Side-chain changes in a minibinder designed against a DUF1801 domain-containing protein

The target was a DUF1801 domain-containing protein.

Target sequence: MRSILRPAALIETWFDNLRPEQRDLARILRALVQDASSELVQTVKWGNLMFTHEGTHAVAIVMHKDHANLQIFNGASLSDQFPELEGTGRGMRHIRFRYRYPVDEDLVREVVQACVDLMALSPRTGPGALTEEH

Starting binder sequence: MIIEEVDYYAVLFRILEQLEKQGLFEKIAGNKELIKKEIKKVFKEDPELLEIKEKLSDEDFEELVDMLVEDVAIGVERAVKWRRKVDKLINQ

This is the structural model for those sequences.
């Protein structure tokens, strides 16, 4: 018999394992990601809250000791639009957040929306690769 | 140091996925020397990671691996603890 575990319970467990300052920021970021797109699916991987669009990684909330990153998997393609994006390489960029500091909410919404919009323009043959190299 | 074109998080997530697919997490959890060996093995076995390695000097590759060891160790520990929590929830 196949066991069913509610997605919301898994996500709440992930939040429960965070320090209070991390949890506060993570809840803000998740709400902004969800506000920017209704097309993303959440899952927990490797201690991170991962968001996928049609089986492909779109963004991730990564909690470090002293800061959090919102990782944007196609962020390099968005760098000209959003000079605030940090990082190097051919695929990913991130936005860095300090705990207990204000979040630029409009920036997060706009970046996530642009990320998902760009993914929606991807080939309709839709490879489901969640870790495709860039 | 790490070259500008290396996408650190893409590399990190790719390594974690490969180690997870091989079922290695429980074996390597808490053992940084074994984690380092497995990271280097993934760089040799995965064509896209090998391409990245071949573009790096030996010194830059060793620095990348040393950074990856720390974050892979964290990710593996978190994944093992998470799996145990999920198993506990399912079995209740």
């Amino acid at each position: 018999m196949r066991s069913i575990l509610r997605p919301a319970a898994l996500i709440e467990t992930w939040f429960d394992n965070l320090r209070p300052e991390q949890r506060d920021l993570a809840r803000i970021l998740r709400a902004l990601v969800q506000d920017a797109s209704s097309e993303l699916v959440q899952t927990v991987k490797w201690g991170n809250l991962m968001f996928t669009h049609e089986g492909t990684h779109a963004v991730a909330i990564v909690m470090h000791k002293d800061h959090a990153n919102l990782q944007i998997f196609n962020g390099a393609s968005l760098s000209d639009q959003f000079p605030e994006l940090e990082g190097t390489g051919r695929g990913m960029r991130h936005i860095r957040f300090r705990y207990r500091y204000p979040v630029d909410e409009d920036l997060v919404r706009e970046v996530v929306q642009a990320c998902v919009d760009l993914m929606a323009l991807s080939p309709r043959t839709g490879p489901g690769a969640l870790t495709e190299e860039h | 140091m790490i070259i500008e074109e290396v996408d650190y998080y893409a590399v990190l997530f790719r390594i974690l996925e490969q180690l997870e697919k091989q079922g290695l997490f429980e074996k390597i959890a808490g053992n940084k020397e074994l984690i380092k060996k497995e990271i280097k093995k993934v760089f040799k076995e995965d064509p896209e990671l090998l391409e990245i390695k071949e573009k790096l000097s030996d010194e830059d590759f060793e620095e990348l691996v040393d950074m990856l060891v720390e974050d892979v160790a964290i990710g593996v520990e978190r994944a093992v603890k998470w799996r145990r929590k999920v198993d506990k929830l399912i079995n209740q």

None of these binders was made or assayed, and all structures and effects on binding are predictions.

The first candidate had isoleucine in place of Glu17, a residue in the binder's first helix that lay against target Trp46. It was expected to be a weaker binder than the starting design, which remained the parent, meaning the best design so far and the basis for the next candidate. The complex could not be modelled reliably, so a preference for an acidic side chain here was only a tentative inference.

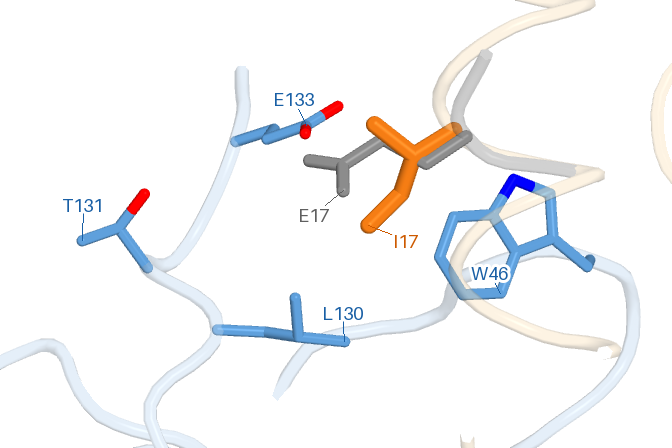
Isoleucine in place of Glu17 near target Trp46, Leu130, Thr131 and Glu133, with the old side chain gray, the new one orange and target residues blue. The close-ups each come from a single predicted structure, whose polar contacts are dashed; some don't hold up in repeat predictions, and the text doesn't count them.

The next candidate combined valine in place of Ala10, which grazed target Met92, with serine in place of Glu17, beside target Trp46. This too was expected to be a weaker binder, and the parent was kept. Its placement on the target was uncertain, and the loss could not be assigned to either change.

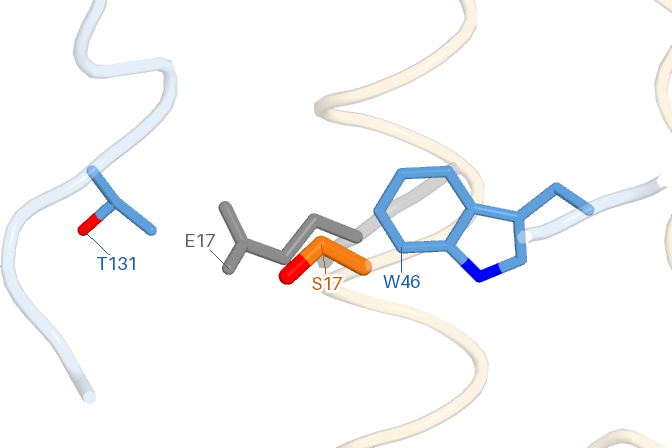
Serine in place of Glu17, with target Trp46 and Thr131.

In the binder's fifth helix, phenylalanine was tried in place of Trp82, which rested on target Leu10, Thr13, Trp14 and Val44. The result was expected to be a stronger binder and became the parent. Phe82 touched the same residues, so the contacts alone did not explain the gain. A smaller ring without the polar indole NH may have fitted this largely hydrophobic patch more comfortably.

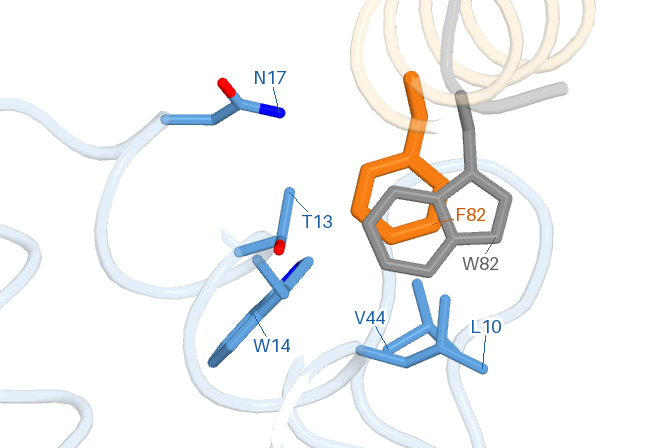
Phenylalanine in place of Trp82, among target Leu10, Thr13, Trp14, Asn17 and Val44.

Serine in place of Ala10 was then paired with isoleucine in place of Glu20. Ala10 lightly touched target Met92 and Leu130, while Glu20, also in the first helix, formed a salt bridge with target Lys45 and a hydrogen bond with target Trp46. The candidate was expected to be a much weaker binder and was dropped. No dependable model of the complex emerged. An isoleucine side chain can make neither of the glutamate's polar interactions, a plausible cause, although Ser10 may have contributed.

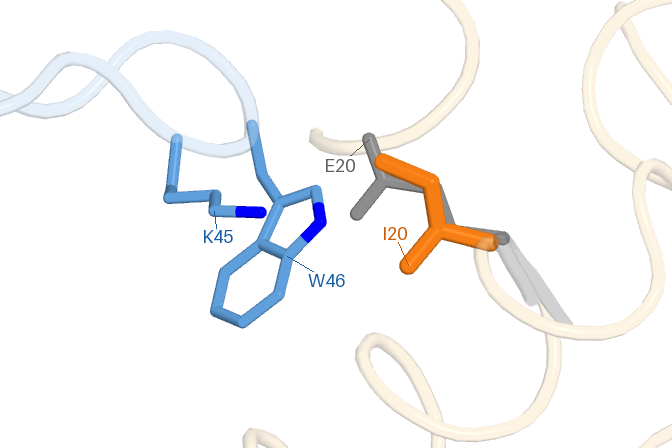
Isoleucine in place of Glu20 near target Lys45 and Trp46, with the candidate superimposed on the parent's pose.

Near the binder's C-terminus, phenylalanine was put in place of Asn91, which had no consistent contact with the target. Predicted binding was about the same, and the parent stood. The ring lay against target Arg2, but this contact between two chain ends apparently added little.

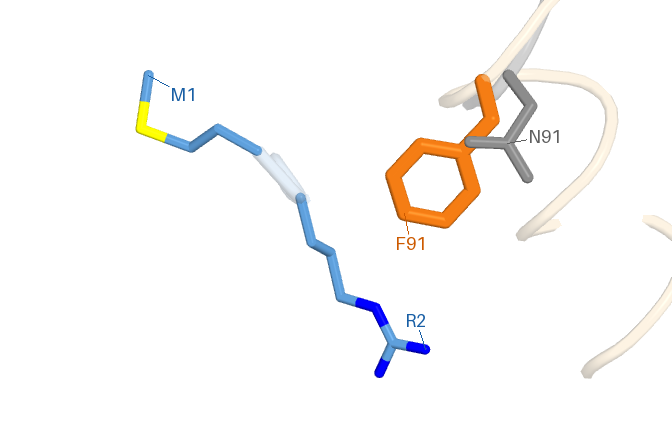
Phenylalanine in place of Asn91, with target Met1 and Arg2.

Another candidate carried tryptophan in place of Phe13 and valine in place of Arg14, both in the first helix. Phe13 nestled among target Trp46, Phe73 and Met92, and Arg14 touched target Leu130. A much weaker binder was expected, and neither change was kept. The binding geometry was too uncertain to interpret. Tryptophan may have been too bulky for the site, but its effect could not be separated from that of valine, which is less suited to a helix than arginine.

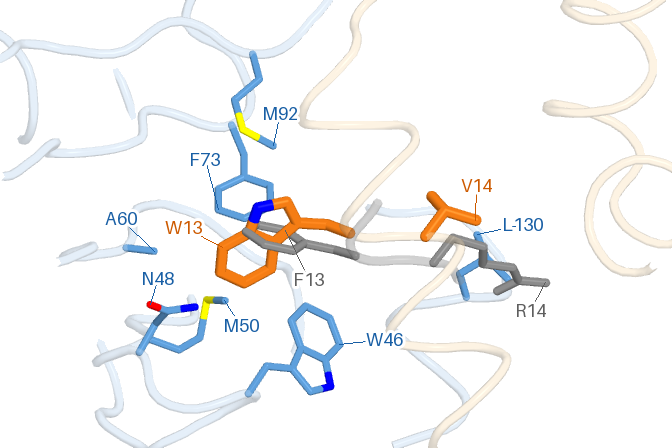
Tryptophan in place of Phe13 and valine in place of Arg14, with target residues including Trp46, Phe73, Met92 and Leu130.

Leucine was next introduced in place of both Glu38, a third-helix residue with no persistent target contact, and Ile90, which lay on target Ile4 and Leu5. This candidate was expected to be neither a stronger nor a weaker binder and was not adopted. Leu90 kept those contacts and reached target Ser3, while binder Phe13 lost touch with target Met92. Exchanging similar aliphatic side chains at the end of the fifth helix seemed to matter little.

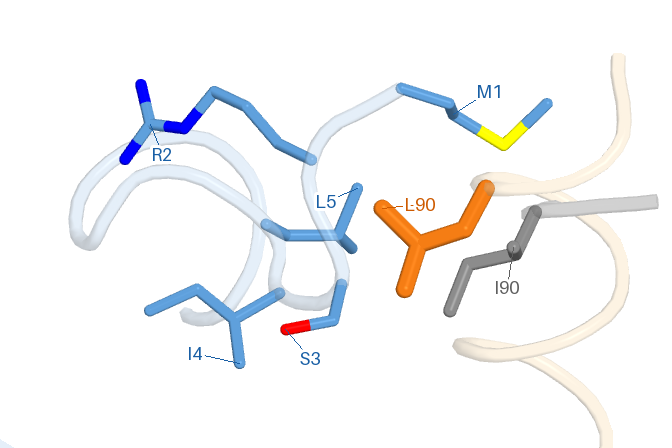
Leucine in place of Ile90, beside target residues Met1 to Leu5.

Tyrosine in place of Ile74 came together with serine in place of Gly75, both in the fifth helix. Ile74 had no regular partner on the target, and Gly75 only brushed target Trp46. The candidate was expected to be a much stronger binder, and both changes were carried forward.

Tyr74 formed a hydrogen bond with target Gln22 and lay across target Met63, His64 and Lys65, while Ser75 lightly touched target Trp46, Gly47 and Asn48. Binder Asp71 gained a hydrogen bond to target His64, and binder Arg78 gained backbone-mediated bonds to target Asn17 and Gly47. Some contacts disappeared, including that of binder Phe82 with target Leu10. Tyrosine's long ring and hydroxyl probably engaged surface that isoleucine could not reach, and replacing glycine may have steadied the helix, but neither change was tried alone.

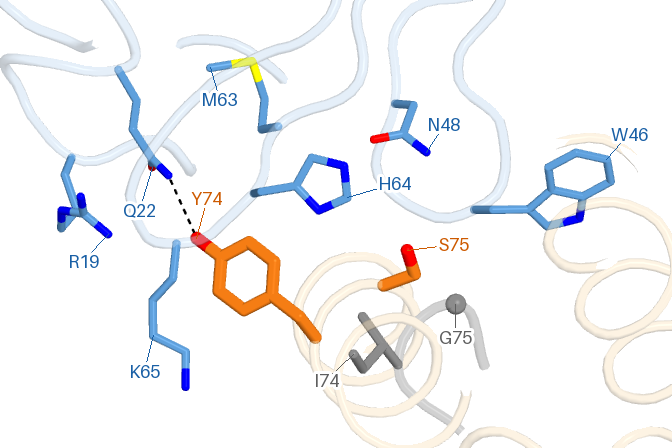
Tyrosine in place of Ile74 and serine in place of Gly75, with target residues including Gln22, Trp46, Met63, His64 and Lys65.

Threonine was then placed at the end of the fifth helix in place of Ile90, which touched target Ser3, Ile4 and Leu5. Expected binding was essentially unchanged, so isoleucine stayed. Thr90 made a backbone hydrogen bond with target Ser3 and still touched Leu5, but no longer Ile4. Binder Phe82 regained target Leu10 as binder Arg78 lost its bond to target Asn17, and these small shifts may have cancelled out.

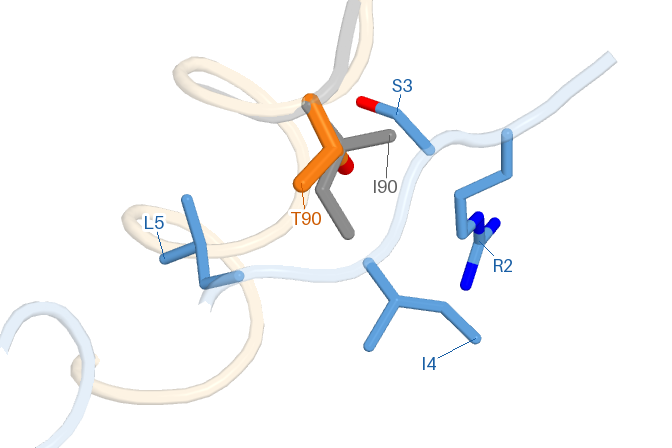
Threonine in place of Ile90, with target Arg2, Ser3, Ile4 and Leu5.

The following candidate had tyrosine in place of Lys81, a fifth-helix residue in marginal contact with target Asn17. It was expected to be a much weaker binder and was discarded. Tyr81 made only the same glancing contact, while binder Tyr74 came away from target Met63 and Lys65, and binder Glu4 lost its backbone hydrogen bond to target Thr88. The local contacts did not explain so large a loss, which may have reflected a shift in how the whole binder sat.

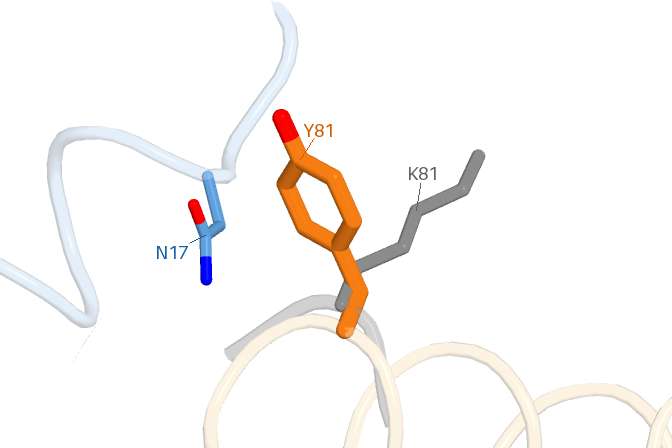
Tyrosine in place of Lys81, next to target Asn17.

Isoleucine in place of Glu17 was combined with methionine in place of Ala79. The original residues both lay against target Trp46, from the first and fifth helices respectively. The pair was expected to give a much weaker binder, leaving the parent as it was. Ile17 still rested on the tryptophan, but Met79 only skimmed it. Binder Asp7 lost its hydrogen bonds to the backbone of target Gly91 and Met92, and binder Tyr9 switched from target His64 to His67 and Arg96. Methionine may have been too large for alanine's space, although Ile17 had already been unfavorable alone.

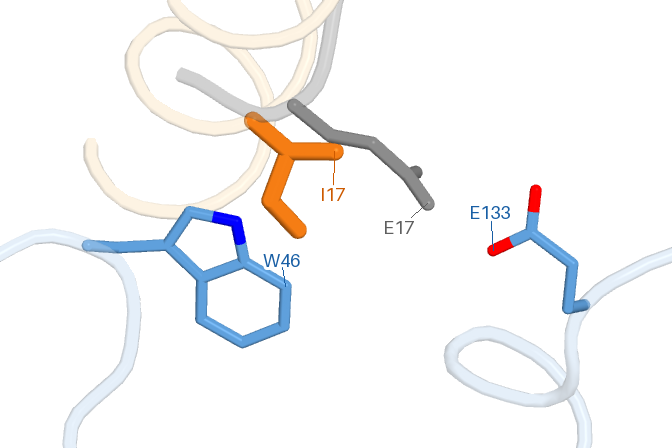
Isoleucine in place of Glu17, with target Trp46 and Glu133.

Two fifth-helix changes followed, serine in place of Asp71 and isoleucine in place of Lys85. Asp71 was hydrogen-bonded to target His64, and Lys85 touched target Thr13 and bonded to the backbone of target Asp16. The candidate was expected to be a weaker binder and was set aside. Ser71 had no stable target contact, and Ile85 rested on target Asn17 instead. The loss of hydrogen bonds at either position could have been responsible.

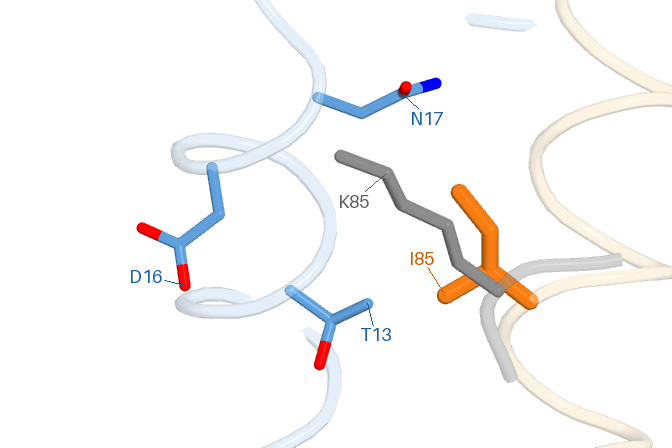
Isoleucine in place of Lys85, with target Thr13, Asp16 and Asn17.

Leucine in place of Phe13 was tried with histidine in place of Phe82. In the parent, Phe13 contacted target Trp46, Val62, Phe73 and Met92, and Phe82 contacted target Thr13, Trp14 and Val44. The expectation was a much weaker binder, and both phenylalanines were retained. Leu13 no longer reached target Val62 or Met92, and binder Tyr9 and Asp71 lost their hydrogen bonds to target His64. His82 kept its neighbors and added a bond to the backbone of target Leu10. An underfilled site at position 13, a polar ring in hydrophobic surroundings at 82, or both may have outweighed that bond.

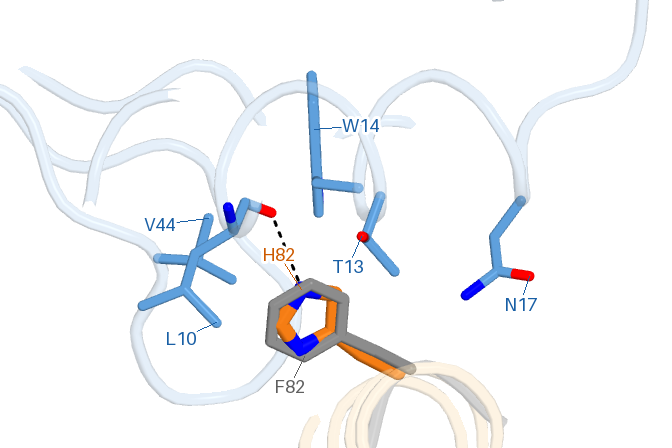
Histidine in place of Phe82, among target Leu10, Thr13, Trp14, Asn17 and Val44.

The next changes were tyrosine in place of Glu4, a loop residue with a backbone hydrogen bond to target Thr88, and glycine in place of Ala10, which just reached target Met92. This candidate was expected to be a much weaker binder and was not kept. The backbone bond survived, but binder Phe13, Asp71 and Tyr74 lost interactions with target Val62, His64 and Met63, respectively. Glycine may have loosened the first helix, though a cost from Tyr4 could not be excluded.

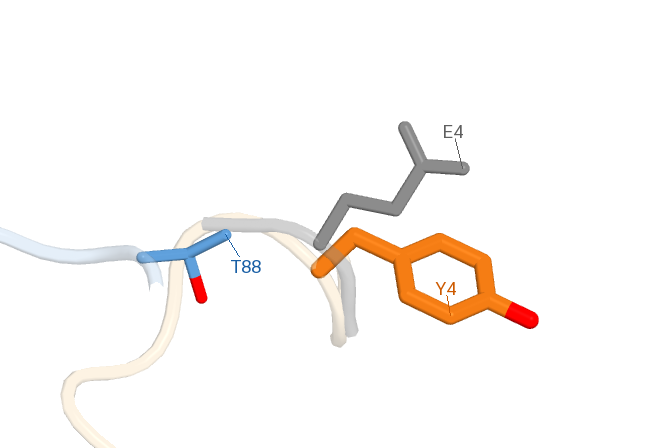
Tyrosine in place of Glu4, beside target Thr88.

Aspartate in place of Glu20 was paired with histidine in place of Tyr74. Glu20 bonded to target Lys45 and Trp46, while Tyr74 engaged target Gln22 and the stretch from Met63 to Lys65. A weaker binder was expected, so the parent remained. Asp20 held on to the tryptophan but lost the salt bridge, and His74 made only a hydrogen bond to the backbone of target Met63. Binder Tyr9 and Asp71 also lost their bonds to target His64. Both replacements were probably too short to reproduce the original contacts.

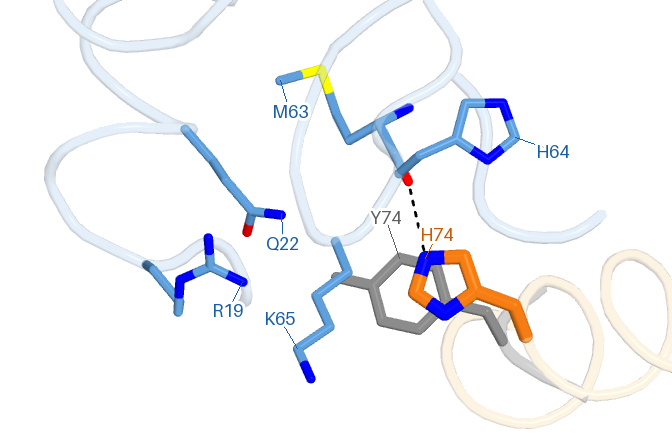
Histidine in place of Tyr74, with target Arg19, Gln22, Met63, His64 and Lys65.

Phenylalanine in place of Asn91 was tried again, now in a parent whose asparagine faintly touched target Met1. The candidate was expected to bind about as well as the parent and was not taken forward. Phe91 found no lasting partner, consistent with a position at the fringe of the interface.

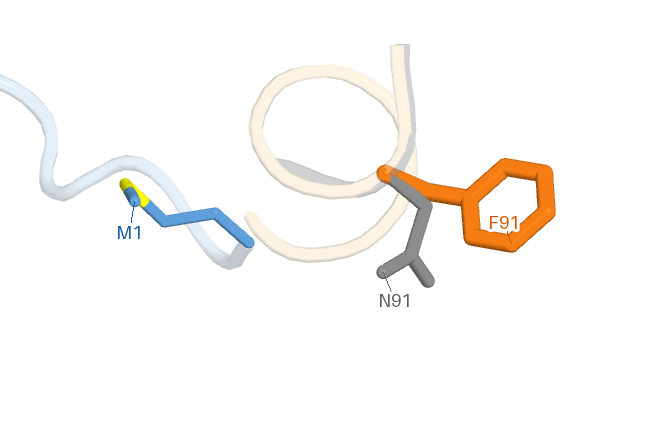
Phenylalanine in place of Asn91, near target Met1.

Aspartate in place of Glu17 was combined with leucine in place of Arg78. Glu17 lay against target Trp46, while Arg78 touched target Gly47 and Met63 and had backbone-mediated hydrogen bonds to target Asn17 and Gly47. The candidate was expected to be a stronger binder and became the parent. Asp17 stayed against the tryptophan, and Leu78 kept only the backbone bond to target Asn17, so the contacts did not account for the gain. Aspartate preserved the charge missing from the other replacements at position 17, and removing arginine may have reduced the cost of confining a long, charged side chain. Neither effect was isolated.

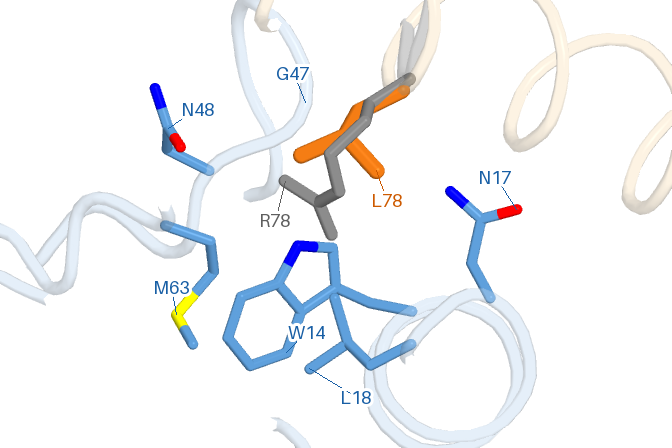
Leucine in place of Arg78, with target residues including Trp14, Asn17, Gly47 and Met63.

This candidate was the best overall and was expected to be a much stronger binder than the starting design, with a confidently predicted interface. It carried Asp17, Tyr74, Ser75, Leu78 and Phe82.

Final binder sequence: MIIEEVDYYAVLFRILDQLEKQGLFEKIAGNKELIKKEIKKVFKEDPELLEIKEKLSDEDFEELVDMLVEDVAYSVELAVKFRRKVDKLINQ

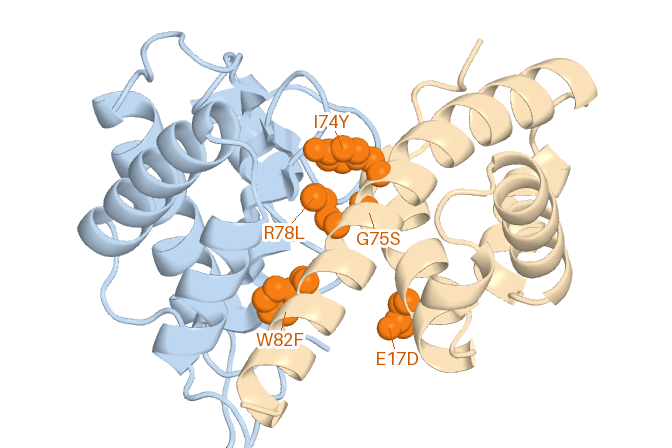
The whole final complex, with the target pale blue, the binder pale orange and side chains that differ from the start as orange spheres.

Taken together, the predictions favored a binder that surrounded target Trp46 with nonpolar side chains at Phe13, Leu16, Phe25 and Ala79, alongside an acidic residue at 17 and a glutamate at 20 long enough to reach target Lys45. In the fifth helix they favored phenylalanine over tryptophan at 82, against target Thr13, Trp14 and Val44. They also favored Tyr74, introduced with Ser75, against target Gln22 and Met63 to Lys65, and Leu78 when paired with Asp17. Hydrogen bonds completed the modelled interface, from binder Tyr9 and Asp71 to target His64, and from binder Glu4, Val6 and Asp7 to the target loop spanning Thr88 to Met92.

The predictions disfavored isoleucine at binder position 17 and tyrosine at 81, each tried alone. On the less direct evidence of paired changes, they also argued against resizing Phe13, replacing Ala10, enlarging Ala79, putting histidine at 74 or 82, and giving up the polar contacts at 20, 71 and 85. The changes tried at 38, 90 and 91 made little difference to predicted binding.